# A nanobody against a MarR family regulator

We began with a nanobody set against a mostly helical patch of its target, a MarR family transcriptional regulator from Rhodospirillaceae.

The target: MPPPLPTTPVPALVLPQQRLLLQLVAMSGDIAVTHTAPSSILWRTLDECVAQRWVDRTEISPGVYKVTLRPRGRAIARAEEAGAPPGADT

The starting binder: DVQLVESGGGLVQPGGSLRLSCAASGDISIILLAGWYRQAPGKQRELVATIASSGRIKYADSVKGRFTISRDNAKNTVYLQMNSLRPEDTAVYYCNAIILDRGDILGSYWGQGTLVTVSS

The two are predicted to dock like this:
Amino acid sequence: MPPPLPTTPVPALVLPQQRLLLQLVAMSGDIAVTHTAPSSILWRTLDECVAQRWVDRTEISPGVYKVTLRPRGRAIARAEEAGAPPGADT
Amino acid sequence: DVQLVESGGGLVQPGGSLRLSCAASGDISIILLAGWYRQAPGKQRELVATIASSGRIKYADSVKGRFTISRDNAKNTVYLQMNSLRPEDTAVYYCNAIILDRGDILGSYWGQGTLVTVSS
């Protein structure tokens, strides 16, 4: 069991770029990223979110990864988007 | 500095069409996600449509079949083609984008809005 979610929106330590990545995946659905710039903020942020088990990363073609939200990542995205439009994450 | 500027709003009769544009300026590497939102007087802002860099598109149910979102990556511009407009589409339309700039900064940006009025 991962750590229990708080009963109020008390965030885990979530960096601004991590929040944006989670919101990006939540709002857009799955995204595709290319592993060509491992030092970029986008790829580093992705690595961090995968390590926290907030997202999954699946190779869909050579060097191209599909990124999907895990339940904990979705909960973090929703906690920071109080009042998100219906259907954005449901 | 990244900025978004909407254009294309105006007054149109029911059944008419408008095309909104959202031009992103600044030192942009890629627009990862762009979307259109609208806010009618006295109502909450609501999602209209999104388009991801992958090409994945999502629409609000109220606009499916009537609105089409698209993007031109060379111009860093996102479009909303609005057909079969109805009085309930009257709102200020805002664009939002999640953008990676060339300084390797990931940010979320909003335009100032463009008014669409659908009236007889």

Numbering runs sequentially along each chain. The binder's Leu32 and Leu33 (CDR1) and Ile98 (CDR3) gathered around target Leu24, with Leu33 also reaching Met27 and Ser28. Ala52 (CDR2) met target Ser28. Further along CDR3, Asp104 lay against target Ser40 and Ile41, and Leu106 against target Leu20. All structures and outcomes here are a model's predictions, plausible but never measured.

## Around the target's Met27 and Leu20

Our first swaps in the binder were leucine 33 to valine and asparagine 96 to lysine, and the predicted outcome was a gain in binding. Val33 kept leucine's partners, while Lys96 reached target Met27, probably using its long hydrocarbon stem. Hydrogen bonds also appeared from Thr50 to the target's Met27 backbone, and from Tyr37 and Arg45 to its Glu81. This became the working design.

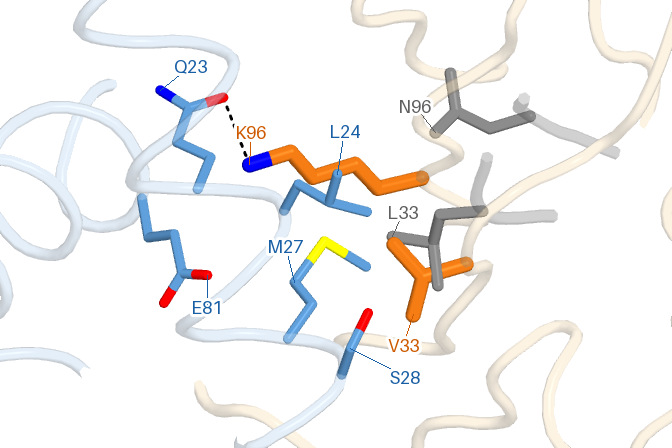
Leucine 33 to valine and asparagine 96 to lysine (old side chains gray, new orange), with target Gln23, Leu24, Met27, Ser28 and Glu81 in blue. Each close-up shows one of several predicted models, with close polar atoms joined by dashes; some don't hold up in repeat predictions, and the text doesn't count them.

For valine 33 to methionine with leucine 106 to arginine, the prediction was a large loss of affinity. The old residues had covered target Leu24, Met27, Leu20 and Leu42. The variant could not be placed reliably, so crowding or misplaced charge remained guesses.

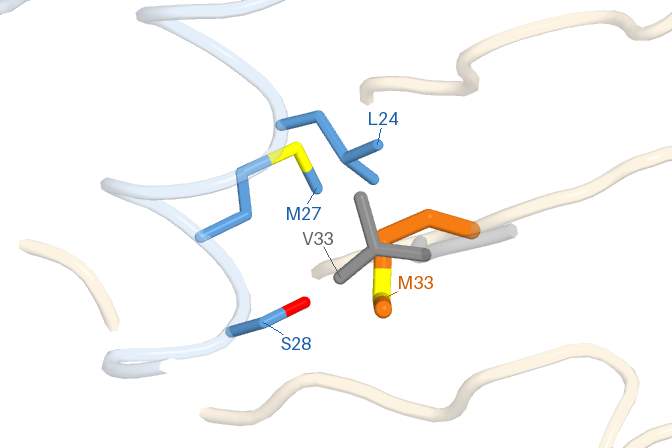
Valine 33 to methionine, with target Leu24, Met27 and Ser28.

With arginine 56 to glutamate and leucine 106 to arginine built in, the target was expected to find the binder a much looser partner. Position 56 only grazed the target either way. Arg106 gave up leucine's contacts with target Leu20 and Leu42, suggesting that charge suited this greasy surface poorly. A new salt bridge from Lys96 to target Glu80 evidently did not compensate.

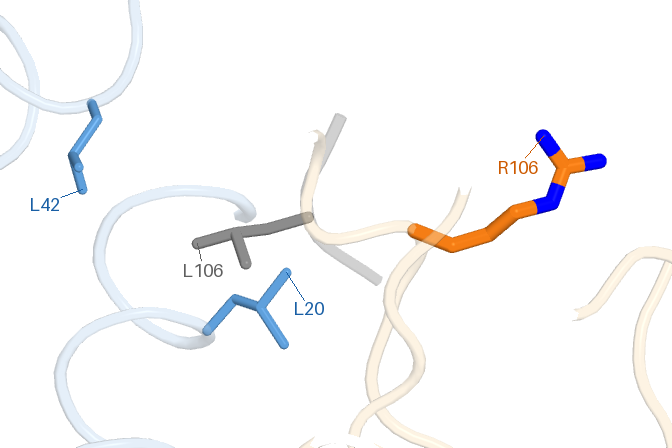
Leucine 106 to arginine, with target Leu20 and Leu42.

With valine 33 to threonine and alanine 34 to arginine, modelled affinity was far lower than the working design's. Thr33, valine's shape but polar, hydrogen-bonded to target Ser28 and left Met27. Arg34 found no lasting partner, and the bonds to target Glu81 disappeared.

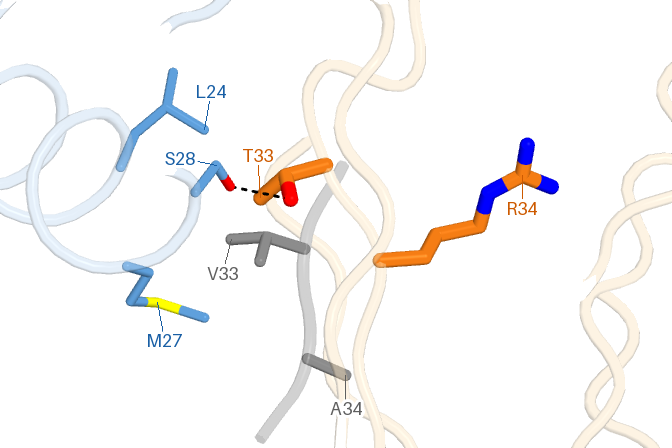
Valine 33 to threonine and alanine 34 to arginine, with target Leu24, Met27 and Ser28.

## CDR3 and the rim

Once serine 29 to phenylalanine and isoleucine 105 to histidine were introduced, the computed interaction strengthened. Neither position held the target steadily, before or after. Asp104 regained contacts with target Ser40 and Ile41 that our first swaps had cost, so the effect may have been indirect. Both swaps were carried forward.

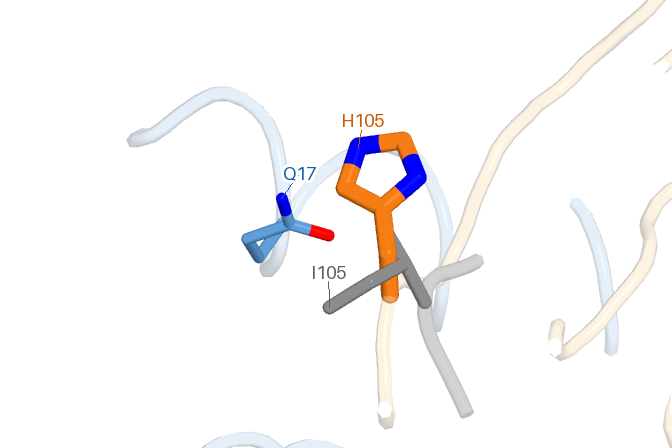
Isoleucine 105 to histidine, with target Gln17.

The bottom line on glycine 35 to histidine with leucine 106 to phenylalanine was much poorer predicted binding. Gly35 had brushed target Met27, and Leu106 had rested on target Leu20. The rings may have lacked room, but no dependable structure emerged to show it.

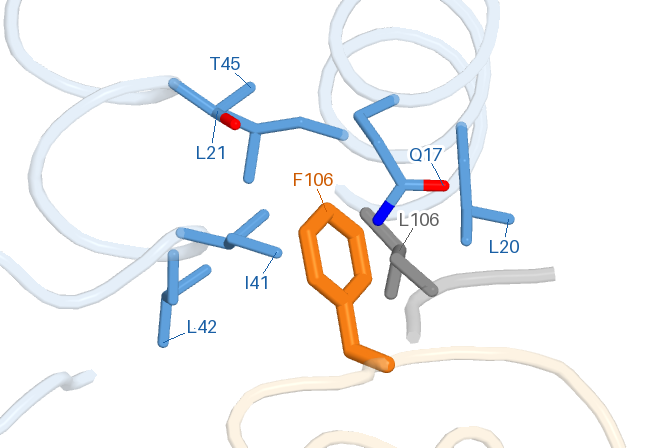
Leucine 106 to phenylalanine, amid target residues including Leu20, Leu21, Ile41 and Leu42.

The outcome of aspartate 101 to leucine with serine 108 to leucine was a predicted gain in binding. Position 101 stayed off the target. Where serine had skimmed target Leu20 and Gln23, Leu108 settled against Leu20. That hydrophobic pairing was a plausible cause, though never tested alone. Both swaps joined the working design.

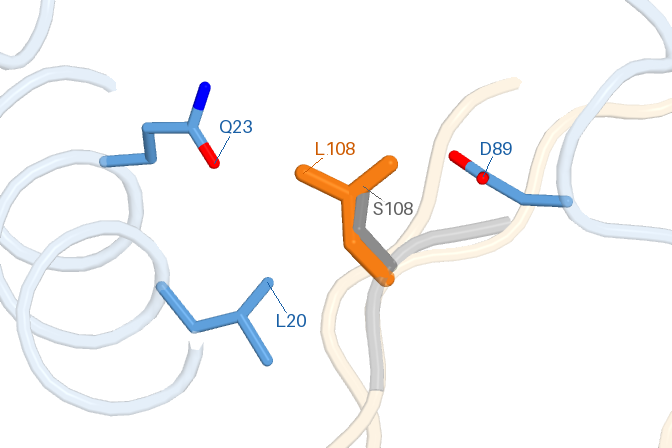
Serine 108 to leucine, with target Leu20, Gln23 and Asp89.

For leucine 100 to valine with histidine 105 to threonine, the model returned a steep loss of affinity. The shorter Val100 lost a faint touch on target Ile41, Thr105 kept one, and Ala52 left target Ser28. These modest changes hardly explained the drop.

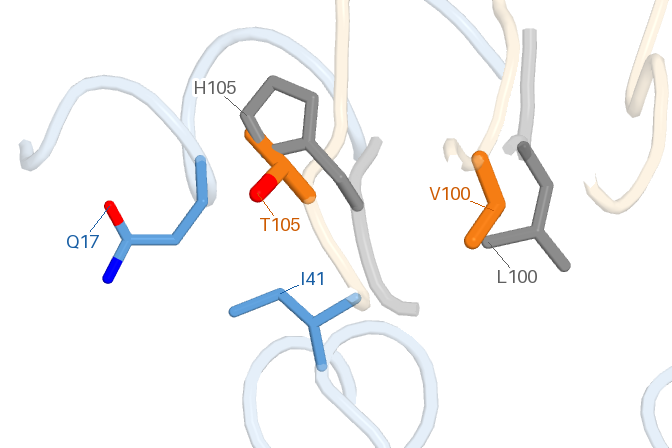
Leucine 100 to valine and histidine 105 to threonine, with target Gln17 and Ile41.

Given arginine 56 to asparagine and leucine 108 to isoleucine, the binder was predicted to be a looser partner. Asn56 traded arginine's glancing contacts for a hydrogen bond to the target's Ser28 backbone, and Ile108 still met target Leu20. The contacts offered no clear reason.

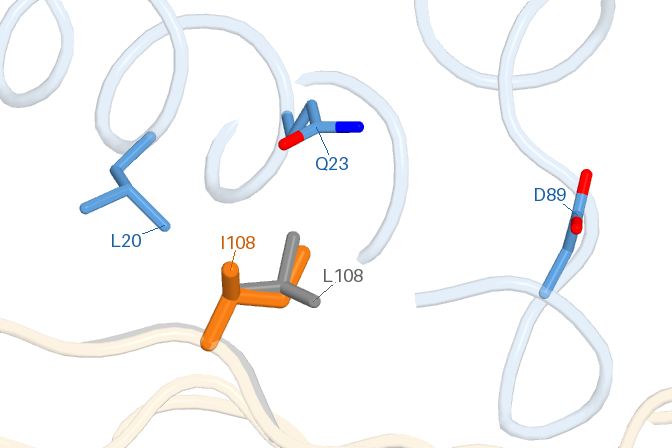
Leucine 108 to isoleucine, with target Leu20, Gln23 and Asp89.

## Facing the target's Leu24

The design with leucine 32 to valine and threonine 50 to aspartate had far lower computed affinity. Its placement was uncertain. Valine may have fallen short of target Leu24, and a charged aspartate could not donate a hydrogen bond to the target's Met27 backbone as threonine presumably had.

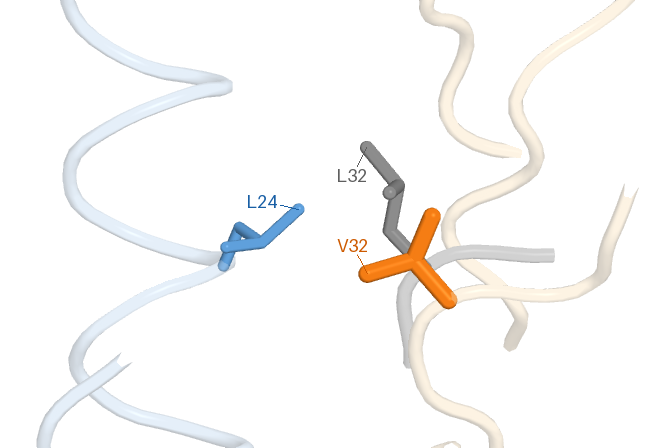
Leucine 32 to valine, with target Leu24.

Once leucine 32 to phenylalanine and leucine 106 to arginine went in, the predicted interaction weakened sharply. Leu32 had leaned on target Leu24, while Leu106 by now only skirted the patch around target Leu20. No trustworthy arrangement emerged. Every design with Arg106 had fared badly, which cast suspicion on that residue without clearing Phe32.

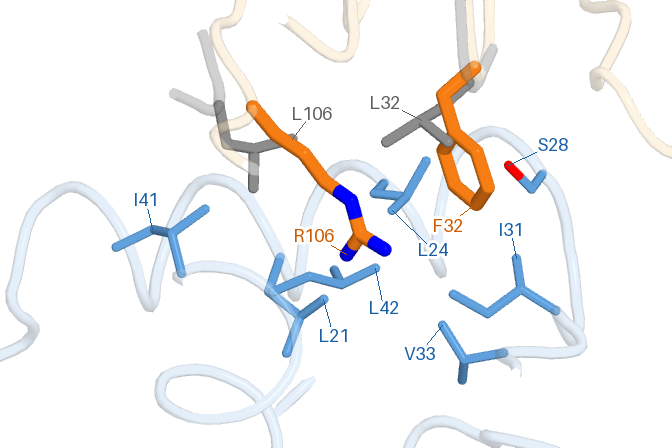
Leucine 32 to phenylalanine and leucine 106 to arginine, overlaid on the working design's pose, with target residues including Leu21, Leu24 and Ile41.

Leucine 32 to proline with tyrosine 109 to asparagine came down to much poorer modelled binding. Pro32 still touched target Leu24, and position 109 had no stable contact either way. Asp104 stopped resting against target Ile41, though other contacts formed. Proline may have strained CDR1, or Tyr109 may have supported CDR3.

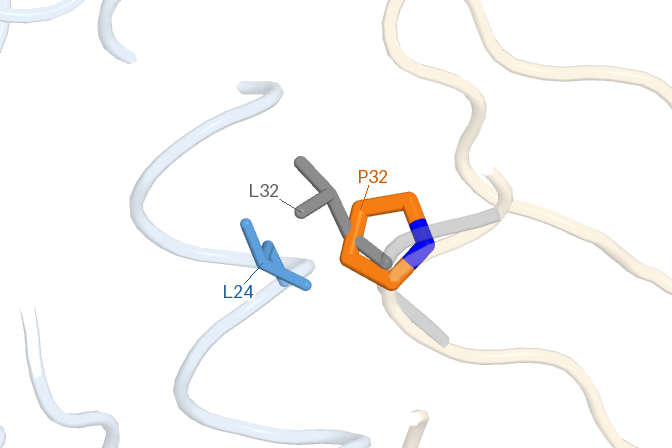
Leucine 32 to proline, with target Leu24.

## The helix end at the target's Met27 and Ser28

The outcome of returning valine 33 to leucine and histidine 105 to isoleucine was a large predicted loss of binding. Leu33 kept only target Met27, and Ile105 lost histidine's light touch on target Ile41. Lys96 left target Met27, and Thr50 and Lys58 lost their bonds to its backbone, as though the longer leucine had shifted the fit.

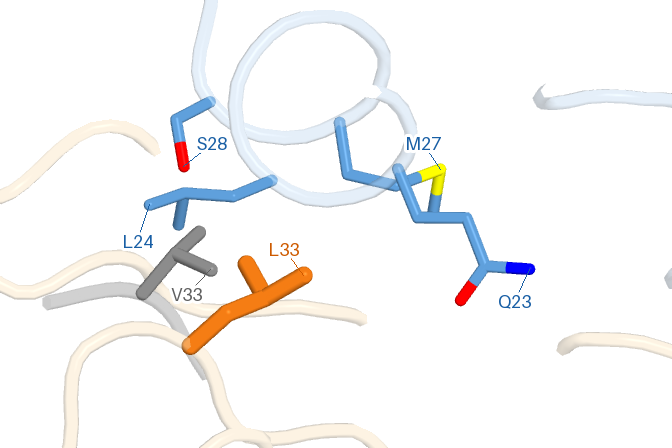
Valine 33 to leucine, with target Gln23, Leu24, Met27 and Ser28.

For alanine 34 to aspartate with glycine 35 to serine, the prediction was a loss of affinity. Both originals had brushed target Met27, and now only Ser35 did. Thr50 and Lys58 lost their hydrogen bonds to the target backbone, perhaps because larger, polar groups disturbed this corner.

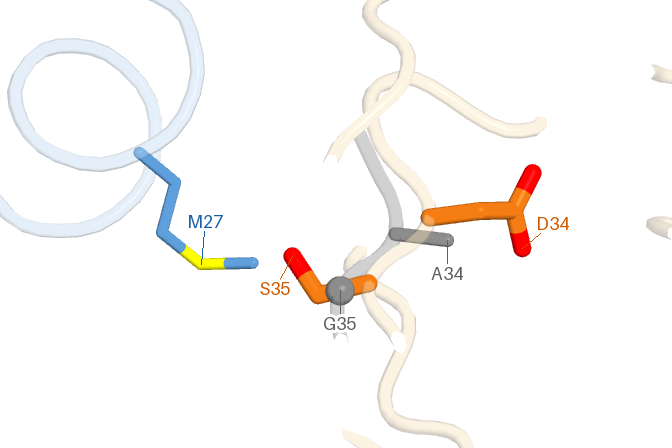
Alanine 34 to aspartate and glycine 35 to serine, with target Met27.

With valine 33 to alanine and glycine 35 to serine, the target was expected to find a looser partner. Ala33 kept target Met27 but lost Leu24 and Ser28, seemingly too small to span them. The same backbone bonds vanished again, so the shared Ser35 may have contributed.

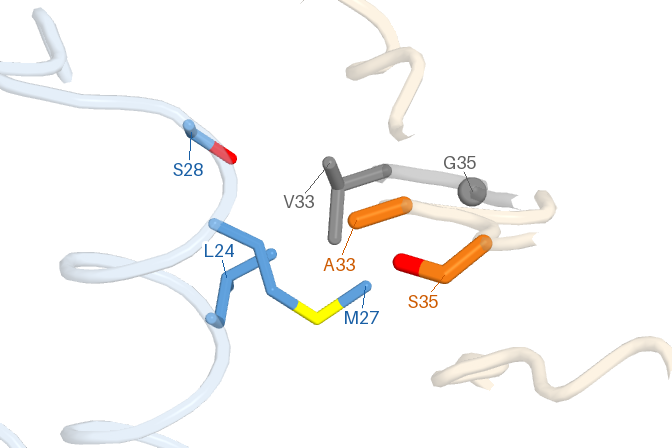
Valine 33 to alanine and glycine 35 to serine, with target Leu24, Met27 and Ser28.

With alanine 52 to tyrosine and leucine 108 to valine, computed affinity was far lower. The model could not settle on a bound structure. Tyrosine may have been too bulky where alanine met target Ser28, and valine too short for target Leu20.

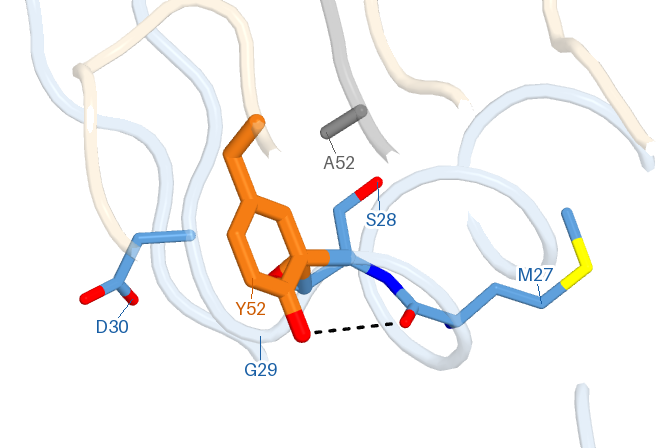
Alanine 52 to tyrosine, with target Met27, Ser28, Gly29 and Asp30.

## The whole interface

The best design carried Phe29, Val33, Lys96, Leu101, His105 and Leu108. It was predicted to bind far better than the start, with moderate confidence in its interface.

Its sequence: DVQLVESGGGLVQPGGSLRLSCAASGDIFIILVAGWYRQAPGKQRELVATIASSGRIKYADSVKGRFTISRDNAKNTVYLQMNSLRPEDTAVYYCKAIILLRGDHLGLYWGQGTLVTVSS

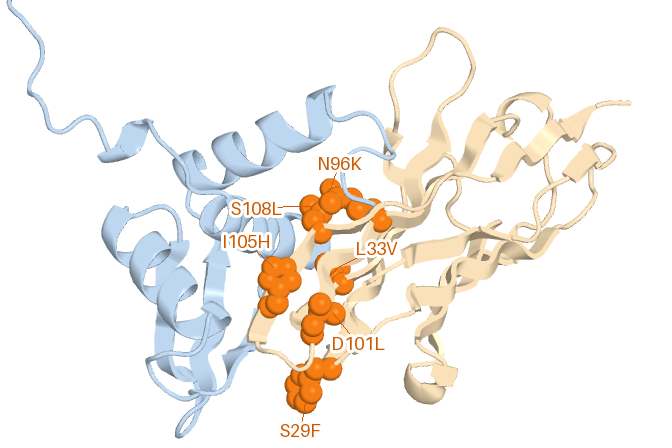
The final complex, target pale blue and binder pale orange, with side chains that differ from the start as orange spheres.

So what did this target want? The predictions favored aliphatic cover along its helix: Leu32 on target Leu24, a compact Val33 across Leu24, Met27 and Ser28, Ile98 over Gln23, Leu24 and Met27, Lys96's long chain on Met27, and Leu108 on Leu20. Around that core, they favored polar binder residues bonding to the target backbone: Thr50 at Met27, Lys58 at Ala26 and Met27, and Asp104 at Ile41.

Because swaps came in pairs, the cautions were inferences. The predictions favored keeping binder positions 34, 35 and 52 small, leaving leucine at 32 and 108, and avoiding aspartate at 50, arginine or phenylalanine at 106, and anything longer, smaller or more polar than valine at 33.